# Reading a nanobody interface with barstar

The target is barstar, a barnase inhibitor, from Actinomadura: MTSLPPWLTLTSDPVRAAVDGHACRTRAALFHEAARALGFPDYFGHNWDAFLDCLRDLDRPVLTVARADELLAEEDPRDLAILLEILAERDVPTTLATASERMPGLRTRLAAALPSPER

The starting binder is a nanobody (VHH): EVQLVESGGGLVQPGGSLRLSCAASDYTFPFGRMGWYRQAPGKGREFVAAIRFSGRTNYADSVKGRFTISRDNSKNTVYLQMNSLRAEDTAVYYCAARDAGDEDEYYWGQGTQVTVSS

Structure prediction before any mutation:
Amino acid sequence: MTSLPPWLTLTSDPVRAAVDGHACRTRAALFHEAARALGFPDYFGHNWDAFLDCLRDLDRPVLTVARADELLAEEDPRDLAILLEILAERDVPTTLATASERMPGLRTRLAAALPSPER
Amino acid sequence: EVQLVESGGGLVQPGGSLRLSCAASDYTFPFGRMGWYRQAPGKGREFVAAIRFSGRTNYADSVKGRFTISRDNSKNTVYLQMNSLRAEDTAVYYCAARDAGDEDEYYWGQGTQVTVSS
Repeated sequence: MTSLPPWLTLTSDPVRAAVDGHACRTRAALFHEAARALGFPDYFGHNWDAFLDCLRDLDRPVLTVARADELLAEEDPRDLAILLEILAERDVPTTLATASERMPGLRTRLAAALPSPER
Repeated sequence: EVQLVESGGGLVQPGGSLRLSCAASDYTFPFGRMGWYRQAPGKGREFVAAIRFSGRTNYADSVKGRFTISRDNSKNTVYLQMNSLRAEDTAVYYCAARDAGDEDEYYWGQGTQVTVSS
């Protein structure tokens, strides 16, 4: 498959994850876990605009997610799409890891959520 | 149903400026992409400018350097600052928006008239 952007890596290999997708099934939970793992300031506003602003202030952030098929799995697909746009804009090296048998589901969600190469 | 409402159109002399605004009603989720298209009488609809939630912009060559697109994510609102207007910029300007991701359709506003004439 040839459509993954260069900042994004999928793997079924064991990883040292900063964030566990199982703990981030909702938007609110993701904001809590990402703020801890990436070191967002105490005044982080727990919304996508605040997430983008905090991420812009970091020096060379990276993100590794275990059980990534569960990331935002309880939310509307638009939440994953916004997260991926933010990570792409900041060119955040991102590794999404999950078990081999769960990888097809993750790939399907990513295909729908990644921005089109057109404008 | 989502409605995009444009404002800020009007009559202006060549070299003048206008600022267009477009706000969404009945829709609280942030759009992944917002932008502007225009259509002069008897012509096809033409891309003008777009801006993503992340702030990344794209402009048609004919307006680059003269028009500036911006957005307020907290209000789900997009703006178009139009400077150095020319007669060729005369058109109905339509707001457009879509959700992030690959599969969502564009929503369209009803349009606002911009007329550049002496």

Numbering is sequential along each chain. Every structure and outcome here reflects a prediction model's view of the interface, not a laboratory measurement.

The site is largely helical. Target Trp48, Ile82 and Ile86 form a hydrophobic patch, bordered by the charged Asp49, Arg78, Asp79, Glu85 and Glu89. Of the binder's three recognition loops, CDR2 covers the patch, CDR1 lies against target Arg78, and CDR3 reaches target Ala112. Each mutant is made from, and compared with, the best design so far, called the parent.

## The hydrophobic patch and its rim

Phe53→Tyr, in CDR2, reduces predicted binding. The parent's phenylalanine rests against target Trp48, Asp49, Ile82 and Ile86, while its backbone hydrogen-bonds to Glu85. An added hydroxyl may be hard to accommodate in this arrangement, but the mutant has no reliable pose to confirm that.

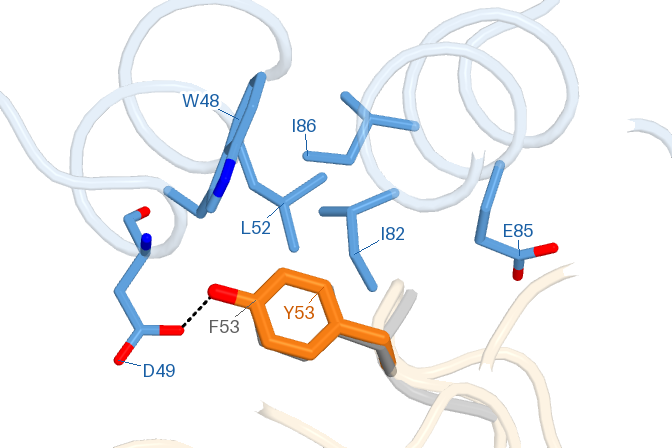
Phe53→Tyr beside target Trp48, Asp49, Ile82 and Ile86, with the old side chain gray, the new one orange and target residues blue. Each close-up shows one of several predicted models, with close polar atoms joined by dashes; the text goes by what most predictions agree on, which may be fewer bonds.

With Phe29→Ile + Phe53→Ile, the modelled interface deteriorates sharply. In the parent, CDR1's Phe29 lies against target Arg78, Asp79 and Ile82. The mutant cannot be placed confidently. Branched side chains may replace flat rings poorly, though neither edit can be blamed individually.

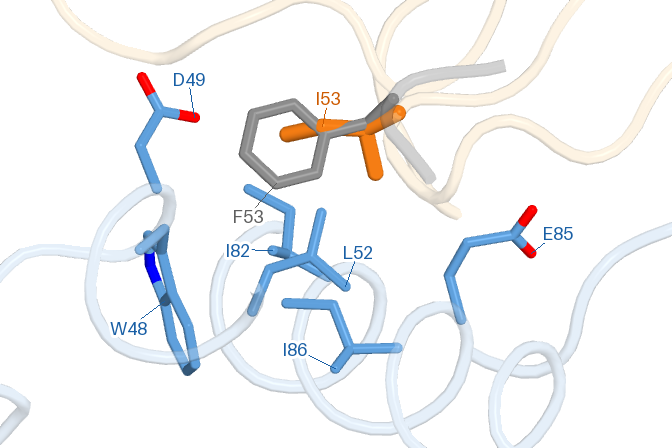
Phe53→Ile near target Trp48, Ile82 and Ile86.

Predicted binding is reduced by Phe29→Leu + Asp102→Gly. The parent's Asp102, in CDR3, shares a backbone-to-backbone hydrogen bond with target Ala112. Glycine could loosen that loop and leucine offers less surface than phenylalanine, but an uncertain pose leaves the cause open.

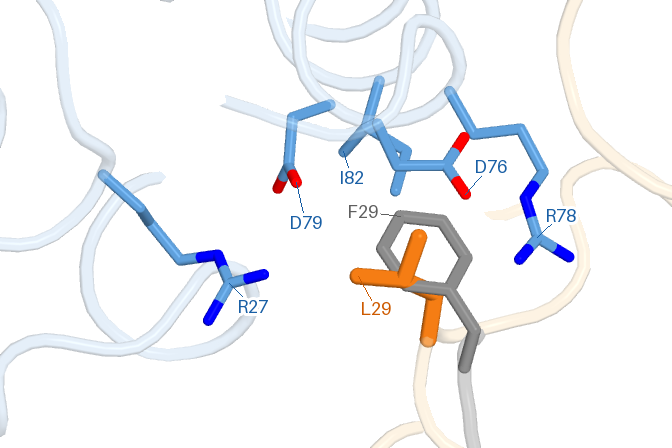
Phe29→Leu near target Arg78, Asp79 and Ile82.

With Phe53→Tyr + Ser54→Ala, the modelled interface improves, and this mutant becomes the parent. Tyr53 contacts target Trp48, Leu52, Ile82 and Ile86 and hydrogen-bonds to the backbone of Asp49. Ala54 gives up serine's hydrogen bond to target Glu85 and gains contact with Leu52. Elsewhere, binder Arg56 makes a backbone hydrogen bond to target Glu89, while binder Asn73 loses its bond to Asp49. Since tyrosine alone is unfavorable, alanine appears to make the difference, perhaps by letting the loop settle differently on the patch.

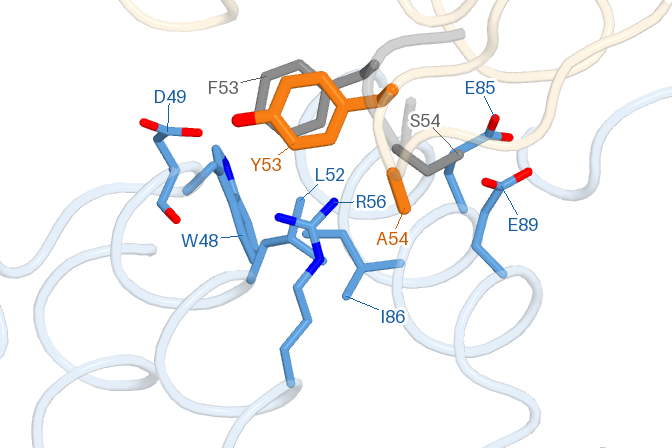
Phe53→Tyr + Ser54→Ala among target Trp48, Asp49, Leu52 and Glu89.

Arg52→Gly, also in CDR2, greatly improves predicted binding and is carried forward. The parent's arginine forms a salt bridge with target Glu85, which glycine only grazes. The binder shifts: Phe29 gains contact with target Asp76 and a backbone hydrogen bond to target Arg78, which binder Phe31 now also touches. Hydrogen bonds from binder Tyr27 to Arg78, Tyr53 to the Asp49 backbone, and Arg56 to Glu89 disappear. Removing a bulky side chain plausibly permits a better overall fit, so even a salt bridge can be worth giving up.

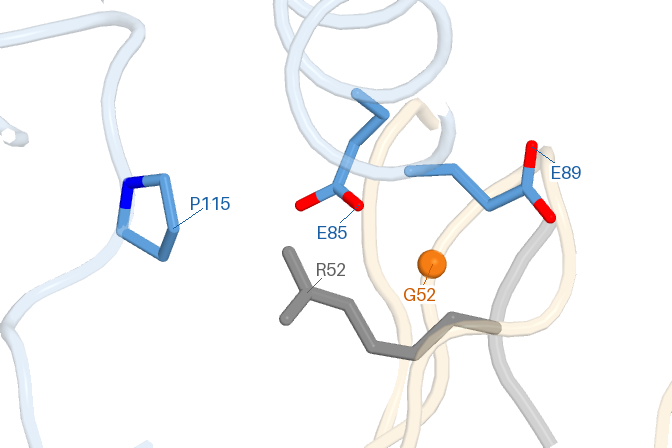
Arg52→Gly near target Glu85, Glu89 and Pro115.

## CDR3 and the contacts around target Glu85

The modelled interface deteriorates markedly with Ala100→Tyr + Asp102→Ile. In the parent, CDR3's Ala100 sits against target Pro77 and Arg78, and Asp102 now only brushes target Ala112. A large ring may not fit where a methyl group does, but there is no dependable pose and the edits are not separated.

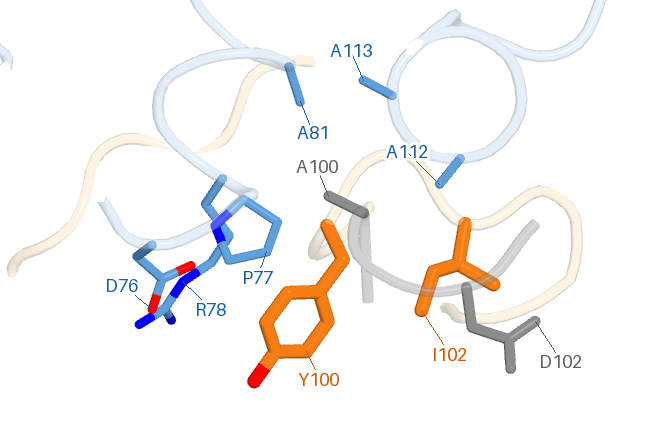
Ala100→Tyr + Asp102→Ile near target Pro77, Arg78 and Ala112.

Arg33→Met + Ala100→Leu leaves predicted binding greatly reduced. Arg33, in CDR1, forms a salt bridge with target Glu85, lies along Pro115 and Arg119, and hydrogen-bonds to the latter's backbone. Methionine cannot supply those polar interactions, and leucine may crowd CDR3. Either could explain why the mutant finds no convincing placement.

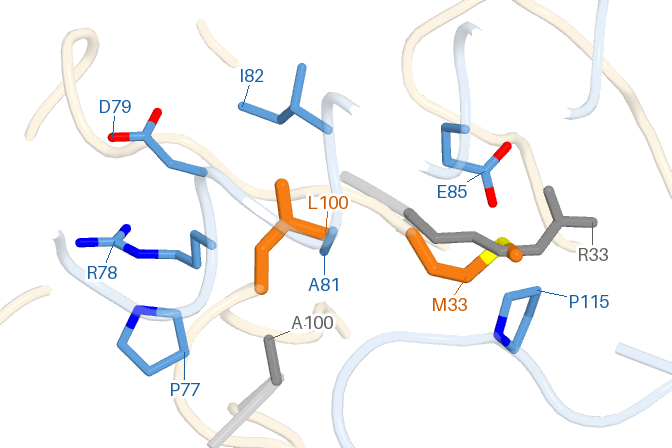
Arg33→Met + Ala100→Leu, laid onto the parent's pose, near target Pro77, Arg78, Glu85 and Pro115.

Gly101→Asn, in CDR3, strongly reduces predicted binding. The parent's glycine makes only glancing contact with target Pro77 and Ala112, so lost contacts explain little. The mutant's pose is uncertain; the loop may need glycine's small size or backbone freedom.

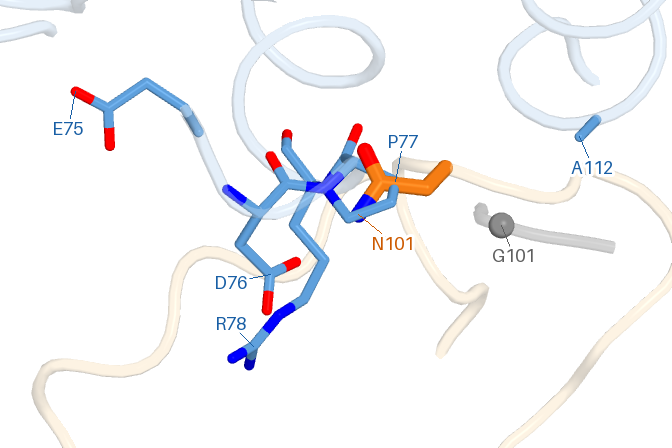
Gly101→Asn, laid onto the parent's pose, near target Pro77 and Ala112.

For Ala100→Ile + Asp102→Asn, the modelled interface deteriorates severely. The binder moves, with Ile100 meeting target Ala81, Ile82 and Glu85 instead of Pro77 and Arg78, and Asn102 making no lasting contact. The CDR2 backbone gains hydrogen bonds to target Glu89, but binder Arg33 loses its salt bridge, and target Arg78 loses its bond to Phe29 and contact with Phe31. The new bonds apparently do not repay those losses.

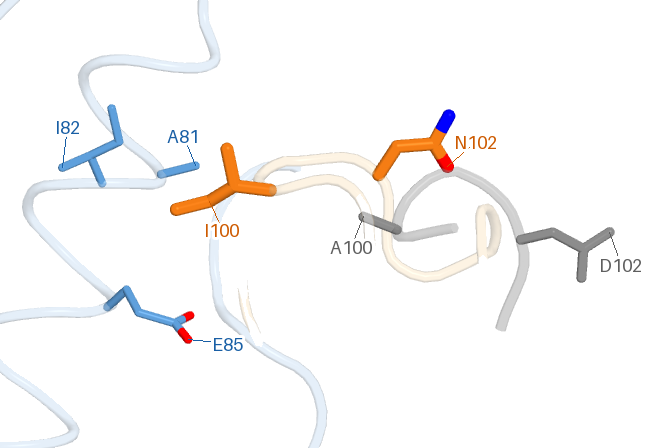
Ala100→Ile + Asp102→Asn near target Ala81, Ile82 and Glu85, with the parent laid onto the new pose.

Predicted binding is greatly reduced by Arg33→Asn. No trustworthy pose emerges. Asparagine is polar but short and neutral, so this single edit suggests that arginine's reach and charge matter for linking target Glu85 to the target's C-terminal tail.

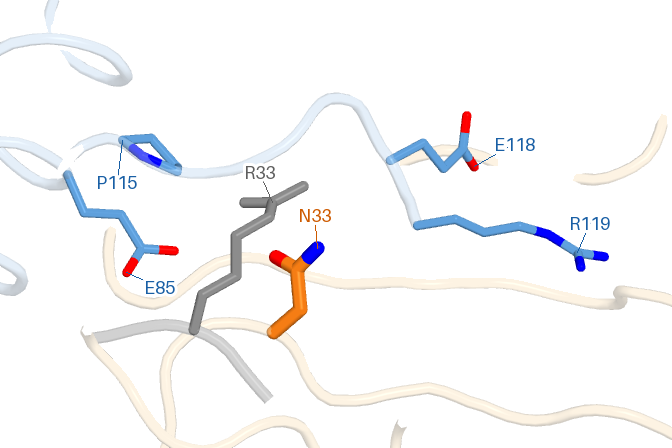
Arg33→Asn near target Glu85, Pro115 and Arg119.

Gly101→Val makes the modelled interface deteriorate sharply. As with asparagine, the binder cannot be positioned reliably. A polar and a hydrophobic replacement now fare alike, which points toward space or loop shape as the constraint.

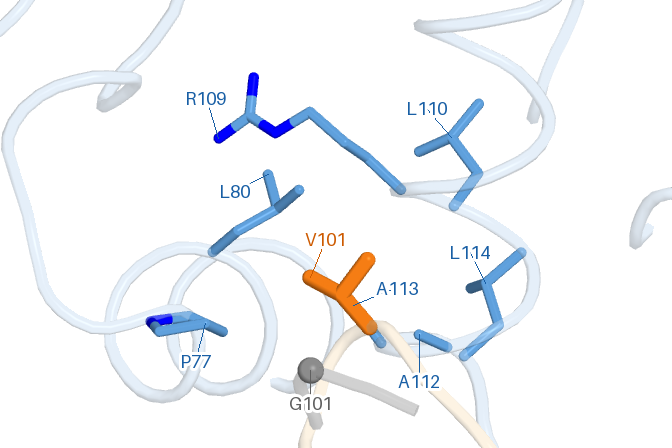
Gly101→Val, laid onto the parent's pose, near target Pro77, Leu80 and Ala112.

## CDR2, CDR3 and the target's tail

With Arg56→Gln in the binder's CDR2, predicted binding is much reduced. The parent's arginine forms a salt bridge with target Glu85 and leans on Ala88 and Glu89. Glutamine can still hydrogen-bond, yet the mutant has no settled pose, suggesting that this acidic stretch favors a positive charge here.

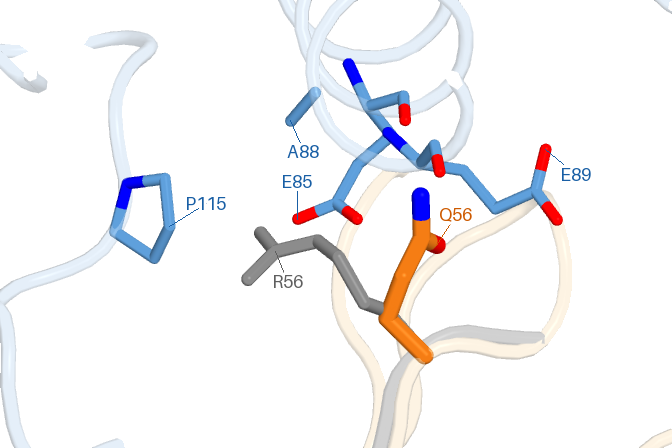
Binder Arg56→Gln, laid onto the parent's pose, near target Glu85, Ala88 and Glu89.

Tyr53→Phe restores the starting residue, and the modelled interface deteriorates greatly. Phenylalanine still covers the hydrophobic patch but lacks the hydrogen bond that tyrosine now makes to target Asp49. The binder shifts, gaining backbone bonds to target Glu89 and recovering Tyr27's bond to target Arg78, while Phe29 and Phe31 lose contacts around Asp76 and Arg78. The hydroxyl, unfavorable in the starting design, seems to help hold the present pose: a residue's value depends on its neighbors.

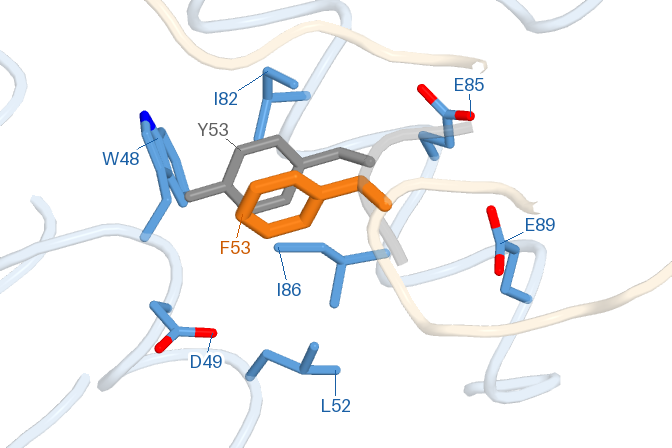
Tyr53→Phe among target Trp48, Asp49, Ile82 and Ile86.

Asn58→Glu, in CDR2, reduces predicted binding by a wide margin. The parent's asparagine lies against target Glu118 and Arg119 in the tail. A negative charge might be repelled by Glu118, although Arg119 could attract it, and the mutant's placement is too uncertain to decide.

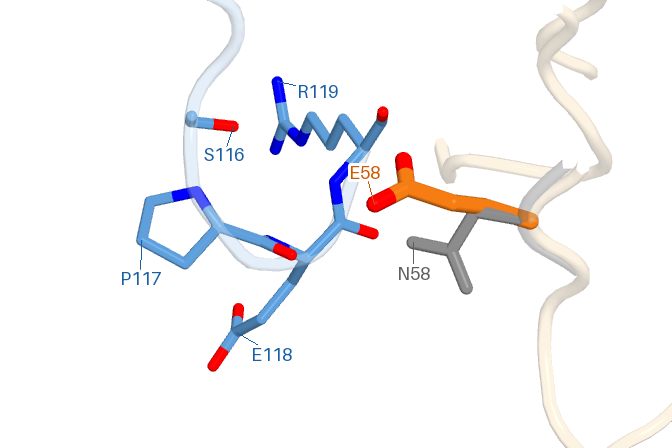
Asn58→Glu, laid onto the parent's pose, near target Glu118 and Arg119.

Under Ala50→Pro + Tyr53→Ala, the modelled interface deteriorates drastically. Binder Ala50 scarcely reaches target Arg119, but proline could distort the start of CDR2. Alanine at 53 removes both the ring and the hydroxyl. Either change could account for the lack of a credible pose.

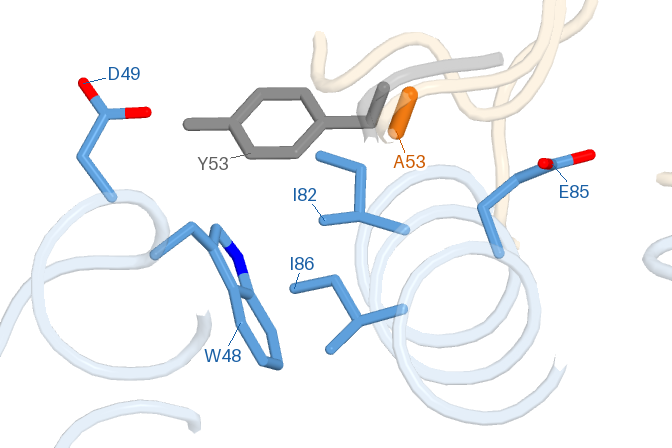
Tyr53→Ala, laid onto the parent's pose, near target Trp48, Asp49 and Ile82.

Ala100→Leu on its own greatly reduces predicted binding. The mutant has no reliable placement, so leucine is damaging even without the earlier accompanying edit at 33. Together with the tyrosine and isoleucine mutants, this suggests little spare room against target Pro77 and Arg78.

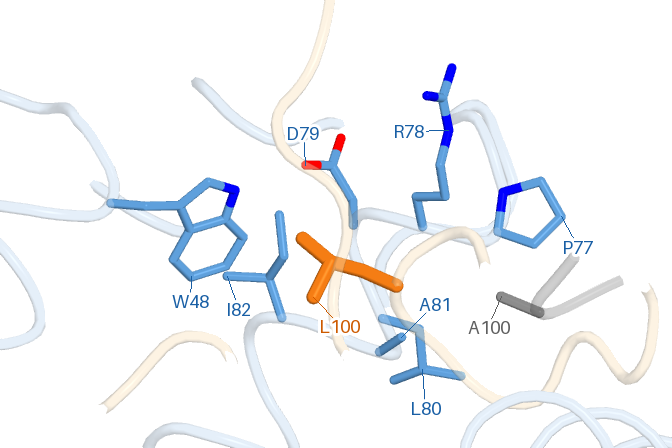
Ala100→Leu, laid onto the parent's pose, near target Pro77, Arg78 and Ala81.

Predicted binding is sharply reduced for Asn58→Gln + Asp102→Ile. Neither new side chain keeps a steady contact with the target. The binder gains backbone hydrogen bonds to target Glu85 and Glu89 but loses Arg33's salt bridge, along with Phe29's bond and Phe31's contact to target Arg78. These familiar losses may explain the result, though they cannot be assigned to one edit.

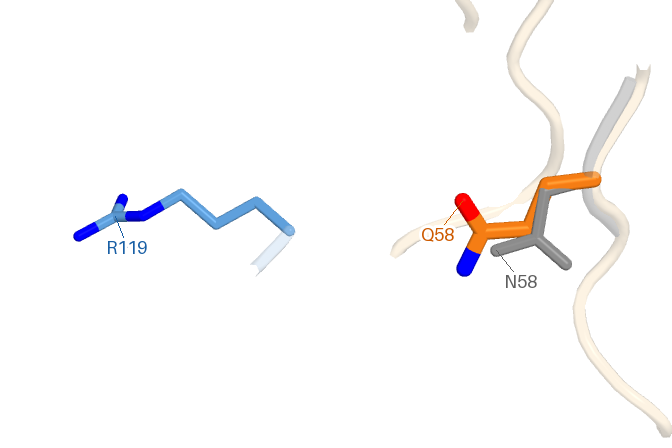
Asn58→Gln near target Arg119, with the parent laid onto the new pose.

## CDR1 and the surface around target Arg78

With Phe29→Gln, the modelled interface improves, and the edit is kept. Glutamine preserves contact with target Asp76 and Arg78. The backbone hydrogen bond to Arg78 goes, but new hydrogen bonds form with target Arg27 and Asp79. An amide can both donate and accept hydrogen bonds, which probably suits this surface of mixed charges better than a nonpolar ring.

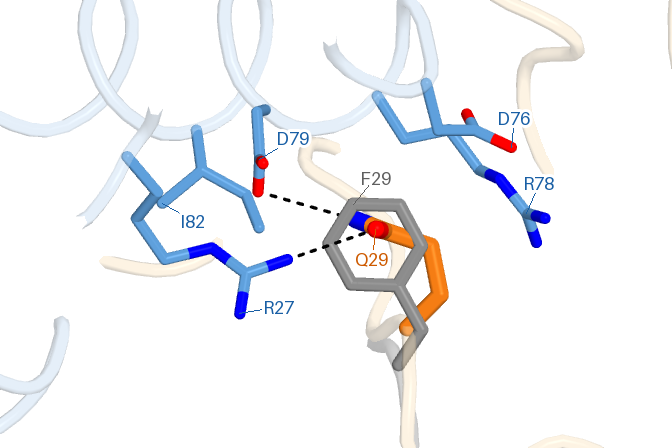
Phe29→Gln among target Arg27, Asp76, Arg78 and Asp79.

## The whole interface

The best design carries Phe29→Gln + Arg52→Gly + Phe53→Tyr + Ser54→Ala: EVQLVESGGGLVQPGGSLRLSCAASDYTQPFGRMGWYRQAPGKGREFVAAIGYAGRTNYADSVKGRFTISRDNSKNTVYLQMNSLRAEDTAVYYCAARDAGDEDEYYWGQGTQVTVSS

Its predicted binding is greatly improved over the start, and its interface is modelled with confidence. Beyond the edited positions, binder Asp26 forms a salt bridge with target Arg78, framework residues Tyr37 and Phe47 meet target Arg119, and binder Arg98 hydrogen-bonds to the backbone of target Ala112 and Leu114.

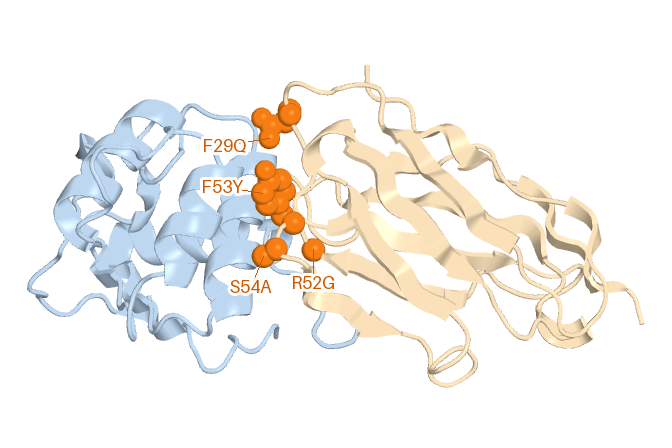
The final complex, with the target pale blue, the binder pale orange and side chains that differ from the start as orange spheres.

The predictions favor a binder that covers target Trp48, Ile82 and Ile86 with an aromatic ring at 53, preferably tyrosine reaching target Asp49 when small Gly52 and Ala54 flank it. Around that core, they favor arginines at binder 33 and 56 to pair with target Glu85, glutamine at 29 for target Arg27 and Asp79, and asparagine at 58 against the tail. In CDR3, they favor keeping Ala100 and Gly101 small. The changes they disfavor are adding bulk at those two positions, neutralizing either arginine, lengthening residue 58, and trading CDR1's hold on target Arg78 for extra backbone bonds to target Glu89.